# A nanobody against a Frankiaceae phosphopantetheine-binding protein

The target was a phosphopantetheine-binding protein from Frankiaceae. Its site was a largely helical surface, with hydrophobic side chains bordered by polar and charged ones.

Target sequence: MTADDDQTSAVLTEINSLINEIVQKYGSPPVDVTMDTLFHSELELESIDLVTLGVMLAARYGDQVSMAEFLSDKDLADVIGLRVGQVVDYVVSRLDVATAVD

Starting nanobody (VHH): EVQLVESGGGLVQPGRSLTLSCAASGFTVSTANMGWYRQAPGKQRELVAAIIRGIPVYADSVKGRFTISRDNAKNSIYLQMNSLRPEDTALYYCAKLDYSYSSSGRFELYFYWGQGTQVTVSS

Predicted starting complex, target first:
């Protein structure tokens, strides 16, 4: 539990940093995201911004983290309601798979 | 019809520079999401650099060494590769990234790929 909380916290911190790269390019002030933060209604991010985040995540964590795969079972309503924590949990799940060999 | 044609690859010595070009047709580069990916033998294709809605993104392994850019007049993107290392050896692909929600409503990400241009960094 503590080890999973540490990894979740580390991934959330990295995602917060990446989201700030996106919002700063749009001229918005820096944000402090939580697991409950909504991409659409709170950060004003759209589907294309999730693509941007996905490219950034692949750059940081490798191609085992695929936003296209994560989003493949989601419709537009799911994406509009998407929380940061859902992406964090997805990333953690892909890192656990990558480290399971050890 | 989307077409991407890469050029500028070659054999170079470590520490040298190389510029890759990607000429695009069938769409306007200035409003597109574009990137460079590479594939070394026996490895999966990986991100090198991309521009998504004007935001440049770089793989950690190339940050500070590579620069992606656009020339809208030539409808082209470029990859300036400085301080090349042997581990940069790969087939480099230009890509266009699109998304849509299918008729079933599900998110889909599409890549359009060029043929690739080989970069070999060796003594």
């Amino acid at each position: 539990m503590t080890a999973d909380d540490d990894q979740t916290s580390a991934v959330l911190t990295e995602i917060n940093s990446l989201i700030n790269e996106i919002v700063q390019k749009y001229g918005s002030p820096p944000v402090d995201v939580t697991m409950d933060t909504l991409f659409h209604s709170e950060l004003e991010l759209e589907s294309i911004d999730l693509v941007t985040l996905g490219v950034m995540l692949a750059a940081r964590y490798g191609d085992q983290v695929s936003m296209a795969e994560f989003l493949s079972d989601k419709d537009l309503a799911d994406v509009i309601g998407l929380r940061v924590g859902q992406v964090v949990d997805y990333v953690v799940s892909r890192l656990d798979v990558a480290t399971a060999v050890d | 019809e989307v077409q991407l044609v890469e050029s500028g690859g070659g054999l170079v010595q470590p520490g040298r520079s190389l510029t890759l070009s990607c000429a695009a047709s069938g769409f306007t580069v200035s409003t597109a999401n574009m990137g460079w990916y590479r594939q070394a033998p026996g490895k999966q294709r990986e991100l090198v650099a991309a521009i998504i809605r004007g935001i440049p993104v770089y793989a950690d392994s190339v940050k500070g060494r590579f620069t992606i850019s656009r020339d809208n007049a030539k409808n082209s993107i470029y990859l300036q590769m400085n301080s090349l290392r042997p581990e940069d050896t790969a087939l480099y692909y230009c890509a266009k990234l699109d998304y849509s929600y299918s008729s079933s409503g599900r998110f889909e990400l599409y890549f359009y790929w060029g043929q690739g241009t080989q970069v070999t960094v060796s003594s």

All structures and outcomes here were computed, with no affinity measurements behind them. Numbering is sequential along each chain, not by an antibody scheme.

Initially, the binder's CDR2 lay against target residues including I22, K25, T52 and V55, while CDR3 reached from target S47 and V51 to the region between A68 and V79. Each round modified the working design, the best one found up to then.

## The CDR3 contacts and neighboring CDR2

Round 1 changed G to D at position 54 and R to K at position 106, and the model indicated greatly improved binding. Binder R106 had only grazed target S72 and K74, whereas K106 lay along D73, K74 and D75 and hydrogen-bonded to the D73 backbone. Lysine plausibly suited this acidic loop. Position 54 had no steady contact either way, but may have contributed indirectly. Both replacements were kept.

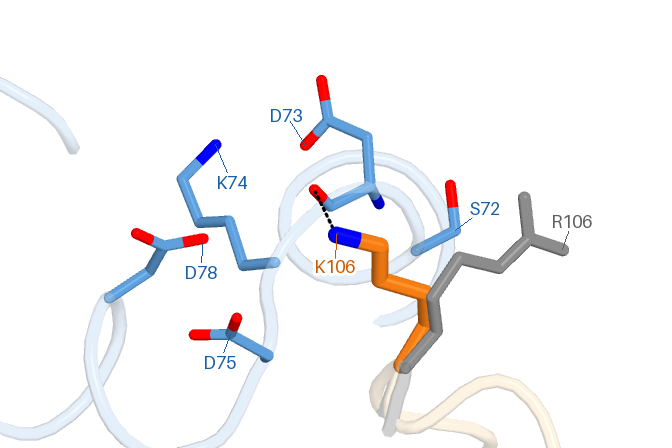
R to K at position 106, with the old side chain gray, the new one orange, and target S72, D73, K74 and D75 blue. In every panel, a dashed line is a polar contact in that particular model; the discussion ignores those that don't recur across predictions.

In round 2, I to L at position 52, Y to P at position 101 and F to V at position 107 were predicted to be highly unfavorable. The variant could not be placed reliably. Binder Y101 had covered target S47, D75, L76 and V79, and F107 had covered V51 and L71, so removing both rings probably cost considerable buried surface.

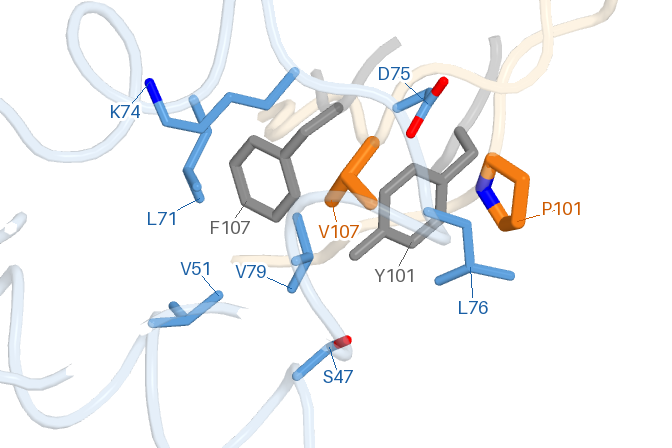
F to V at position 107 and Y to P at position 101, near target V51, L71, L76 and V79.

With round 3's N to M at position 33, R to V at position 53 and Y to K at position 101, the target was expected to be held far more weakly. No dependable complex emerged. A charged lysine may have been a poor substitute for a ring beside target L76 and V79.

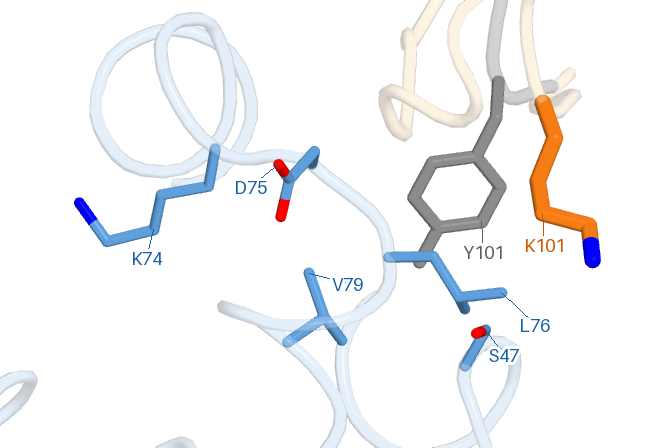
Y to K at position 101, near target S47, D75, L76 and V79.

For round 4's Y to D at position 101, K to H at position 106 and F to L at position 107, the model indicated severely impaired binding. Binder D101 only brushed target L76, and its charge probably sat badly near target D75. H106 lacked the bond to target D73. L107 retained target L71 but lost V51 and the backbone hydrogen bond to K74, and binder L109 also left V51.

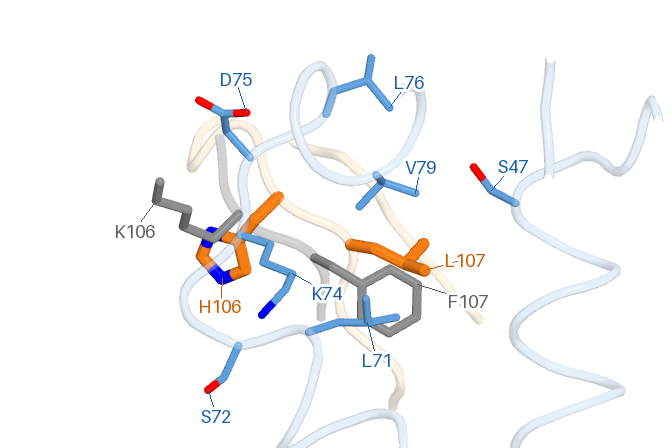
K to H at position 106 and F to L at position 107, near target L71, S72 and K74.

In round 5, Y to R at position 101, K to Y at position 106 and F to V at position 107 were computed to be strongly unfavorable. The binding geometry was uncertain, but a ring at 106 evidently did not make up for changing the residues that had gripped the target's D73–D75 loop.

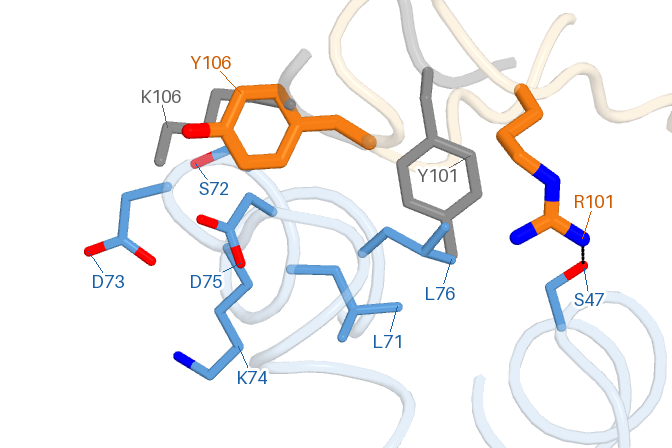
K to Y at position 106 and Y to R at position 101, near target S47, D73, K74 and D75.

With round 6's I to V at position 52 and R to A at position 53, the target was predicted to be held more tightly. Binder V52 kept target T52 and V55 and exchanged I48 for V51. R53 had rested on target I48, which A53 only skimmed, and binder D54 gained a backbone hydrogen bond to target K25. Smaller side chains may have let CDR2 settle against the helices. Both entered the working design.

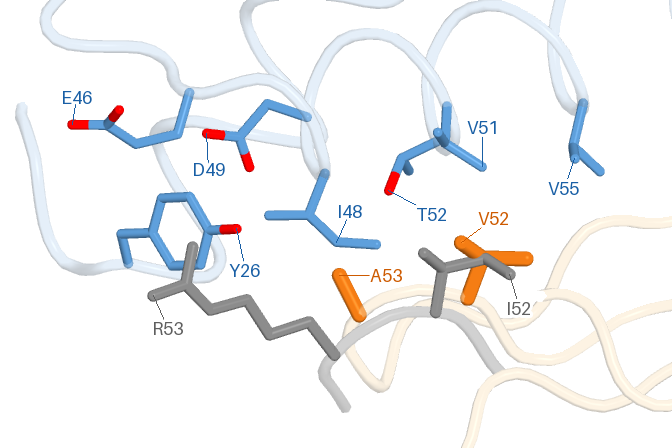
I to V at position 52 and R to A at position 53, near target I48, V51, T52 and V55.

Round 7 changed D to W at position 54, K to R at position 106 and F to V at position 107, and modelled binding fell sharply. No trustworthy placement was found. The old residues had hydrogen-bonded to target K25, D73 and K74, respectively, and valine was probably too short to span target V51 and L71.

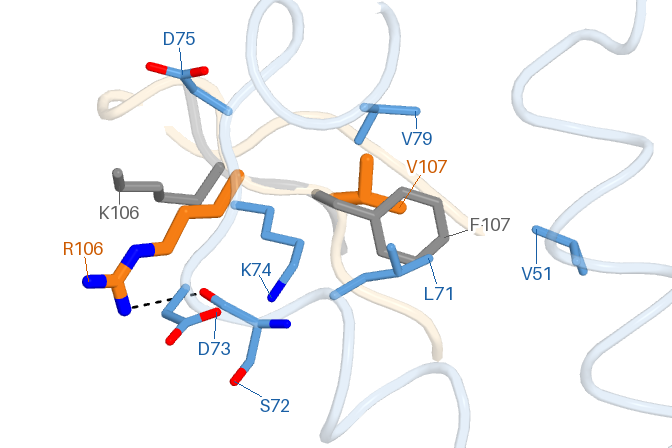
K to R at position 106 and F to V at position 107, near target V51, L71, D73 and K74.

In round 8, A to Y at position 59, Y to R at position 101 and G to S at position 105 were predicted to be very unfavorable. The model gave no clear arrangement. Binder A59 and G105 had made only glancing contacts, which put suspicion on losing the ring against target L76 and V79, although added bulk at either small residue could also have hurt.

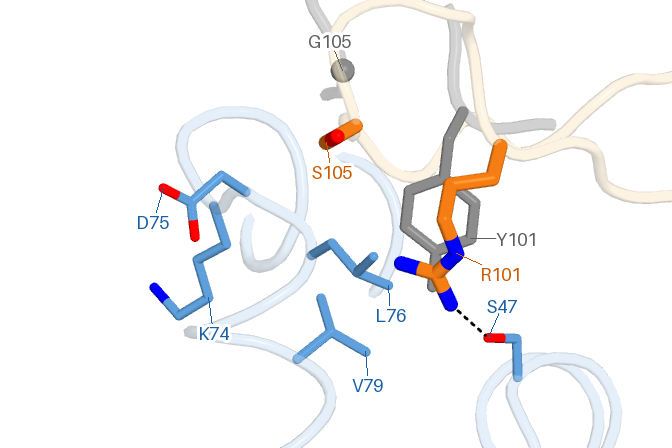
Y to R at position 101 and G to S at position 105, near target K74, D75, L76 and V79.

## The helical face from target I22 to M56

With round 9's I to L at position 55, P to E at position 56 and Y to F at position 101, the target was expected to be held about equally tightly. Binder L55 kept target I22 and K25 but lost T52 and M56, and position 56 still had no steady contact. F101 lost tyrosine's hydrogen bond and packing with target S47 but retained D75, L76 and V79, suggesting that the hydroxyl was dispensable. A new backbone bond between binder D60 and target A59 may have offset some losses. The working design stayed unchanged.

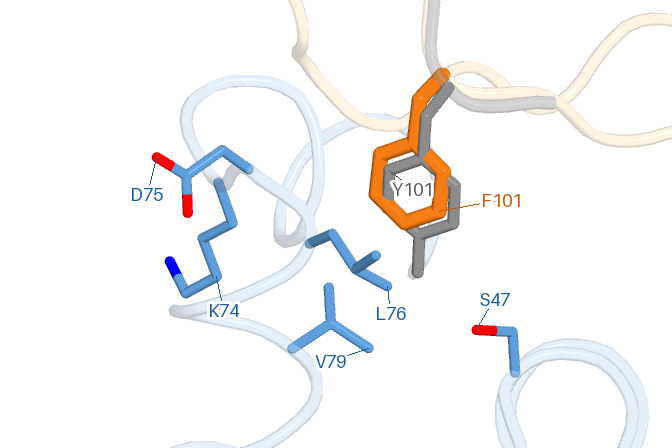
Y to F at position 101, near target S47, D75, L76 and V79.

For round 10's I to L at position 55 and L to I at position 97, the model indicated impaired binding. Binder L55 met target E21 instead of I22, K25, T52 and M56, and binder D54 traded its hydrogen bond to K25 for packing. Position 97 touched only lightly either way. Isoleucine's branching may have fitted better at 55, though leucine had been tolerated in round 9.

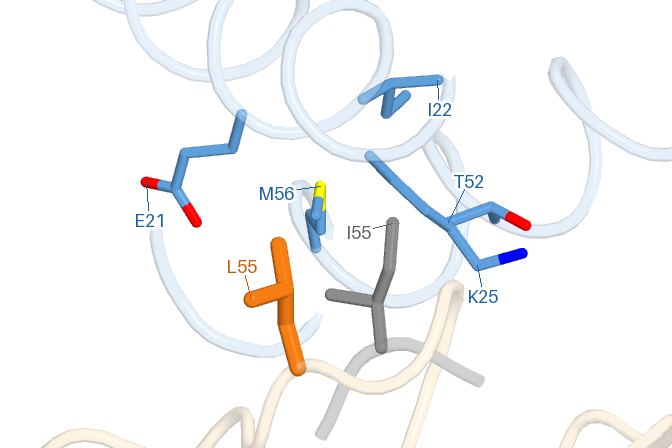
I to L at position 55, near target E21, I22, K25, T52 and M56.

In round 11, N to D at position 33, I to V at position 55 and Y to A at position 101 were computed to be highly unfavorable. No reliable structure resulted. Alanine removed the ring that had covered target L76 and V79, while valine offered less hydrophobic surface toward target I22 and M56, and either could have mattered.

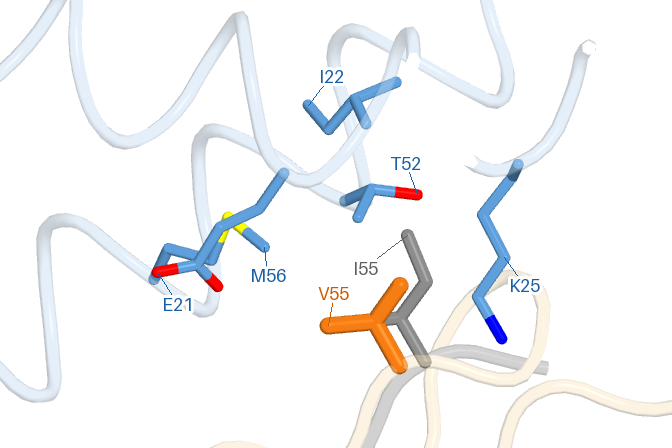
I to V at position 55, near target I22, K25, T52 and M56.

With round 12's A to H at position 53 and Y to V at position 99, the target was predicted to be held more weakly. Binder H53 made firmer contacts than alanine, hydrogen-bonding to target Y26 and leaning on I48. However, V99 kept only target V51, losing S47 and I48. Binder Y101 also lost target D75 and V79, and K106 lost K74, so a loosened CDR3 apparently outweighed the local gain.

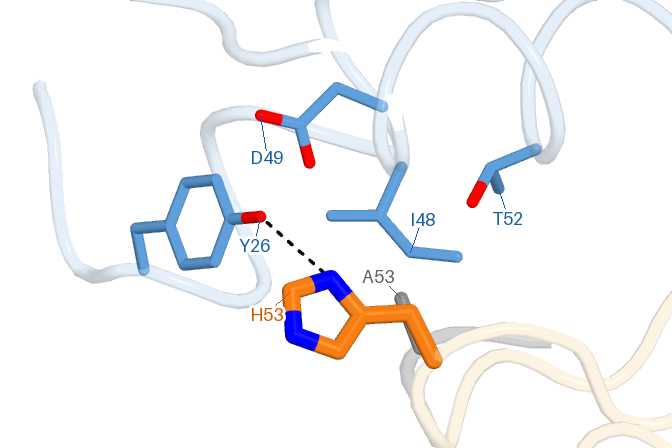
A to H at position 53, near target Y26, I48, D49 and T52.

Round 13 changed V to K at position 57 and F to N at position 107, and the model indicated much poorer binding. The variant had no convincing placement. Binder V57 had rested on target V55 and M56, and F107 on V51 and L71. Those nonpolar surfaces probably could not repay the cost of stripping water from lysine and asparagine.

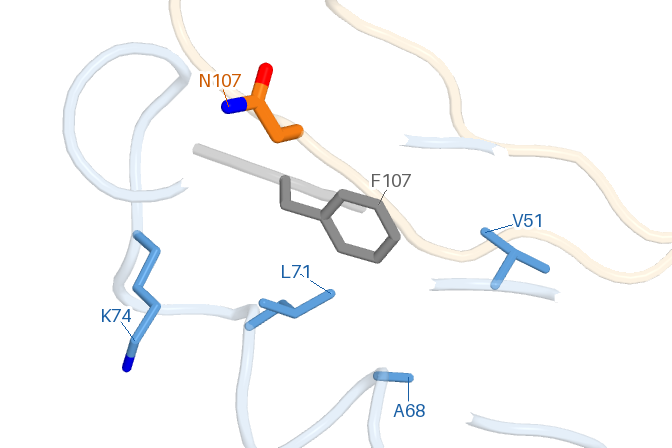
F to N at position 107, with the variant overlaid on the earlier design's pose, near target V51, A68, L71 and K74.

In round 14, A to S at position 53, D to K at position 54 and G to Y at position 105 were predicted to be strongly unfavorable. Where contacts had been faint, binder S53 hydrogen-bonded to target T52 and Y105 made a backbone bond with target L76. K54 lost the bond to target K25, possibly through charge repulsion. The contacts alone did not explain so large a decline.

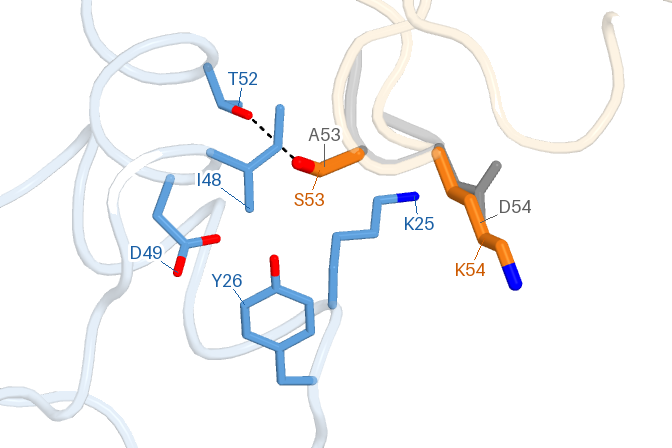
A to S at position 53 and D to K at position 54, near target K25, Y26 and T52.

## The hydrophobic surface around target V51 and V55

With round 15's S to G at position 100, Y to F at position 101 and L to I at position 109, the target was expected to be held more tightly. Binder L109 had rested on target A68, while I109 also reached V51 and M67, plausibly filling that surface better. F101 kept target D75, L76 and V79 but left S47, which binder F107 picked up. Position 100 had no steady contact before or after.

Elsewhere, binder A53 took over the backbone bond to target K25 from D54 and settled on target I48, while V52 lost target V51 and K106 lost its bond to target D73. All three replacements were carried forward, with their separate contributions unresolved.

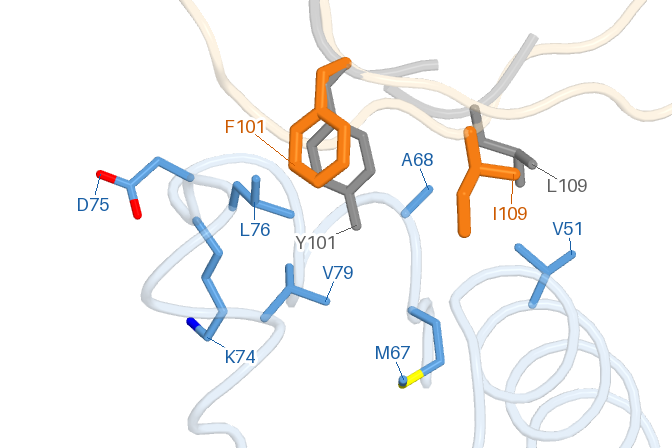
Y to F at position 101 and L to I at position 109, near target V51, M67, A68, L76 and V79.

For round 16's V to F at position 57 and I to Y at position 109, the model indicated greatly impaired binding. Binder F57 only grazed valine's former partners, target V55 and M56. Y109 kept isoleucine's contacts and hydrogen-bonded to the target backbone at L50 and V51. Yet binder A53 lost its hold on target K25 and I48, and F107 lost V51, suggesting that the added bulk displaced other contacts.

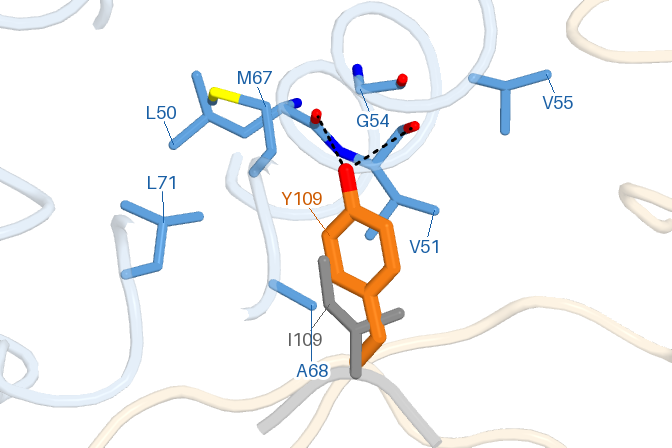
I to Y at position 109, near target L50, V51, M67 and A68.

In round 17, V to W at position 57 and Y to W at position 58 were computed to be very unfavorable. Binder W57 added target E21 and T52 to valine's contacts, while position 58 still just brushed target A59. Again binder A53 lost its bond to target K25 and F107 lost target V51, consistent with a large ring at 57 wedging the surfaces apart.

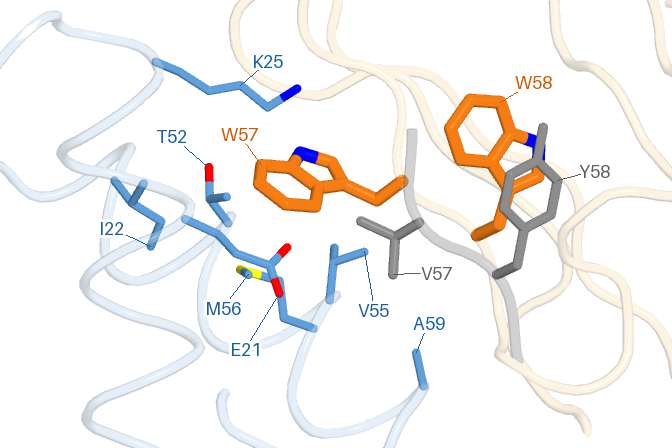
V to W at position 57 and Y to W at position 58, near target E21, T52, V55, M56 and A59.

## The whole interface

The best design came from round 15 and included the replacements from rounds 1 and 6. It was predicted to bind far better than the start, with a confidently modelled interface.

Final sequence: EVQLVESGGGLVQPGRSLTLSCAASGFTVSTANMGWYRQAPGKQRELVAAIVADIPVYADSVKGRFTISRDNAKNSIYLQMNSLRPEDTALYYCAKLDYGFSSSGKFEIYFYWGQGTQVTVSS

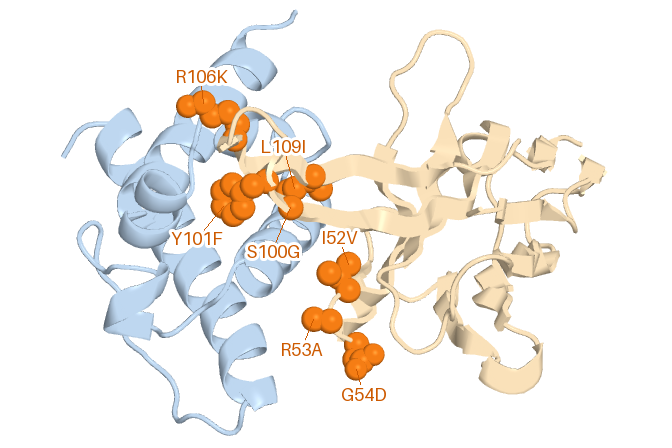
The final complex, with the target pale blue, the binder pale orange and side chains differing from the start as orange spheres.

Since replacements always came in groups, preferences at single positions remained inferences. The predictions favored a hydrophobic, aromatic CDR3 face: Y99 against target S47, I48 and V51, F or Y at 101 over target L76 and V79, and F107 across target V51 and L71 with its backbone bonded to K74. They also favored I109 against target V51, M67 and A68, and lysine at 106 beside target D73.

In CDR2, they favored compact aliphatic side chains: V52 on target T52 and V55, A53 on I48, I55 on I22 and M56, and V57 on V55 and M56, along with a backbone bond to target K25. Framework L47 added packing on target V55, A58 and A59, while binder E46 near target D63 remained a possible, untested repulsion.

The predictions disfavored designs with charged or small residues at 101, nonaromatic residues at 107, or lysine or a large ring at 57. Extra hydrogen bonds were not worth disturbing the hydrophobic fit of either loop.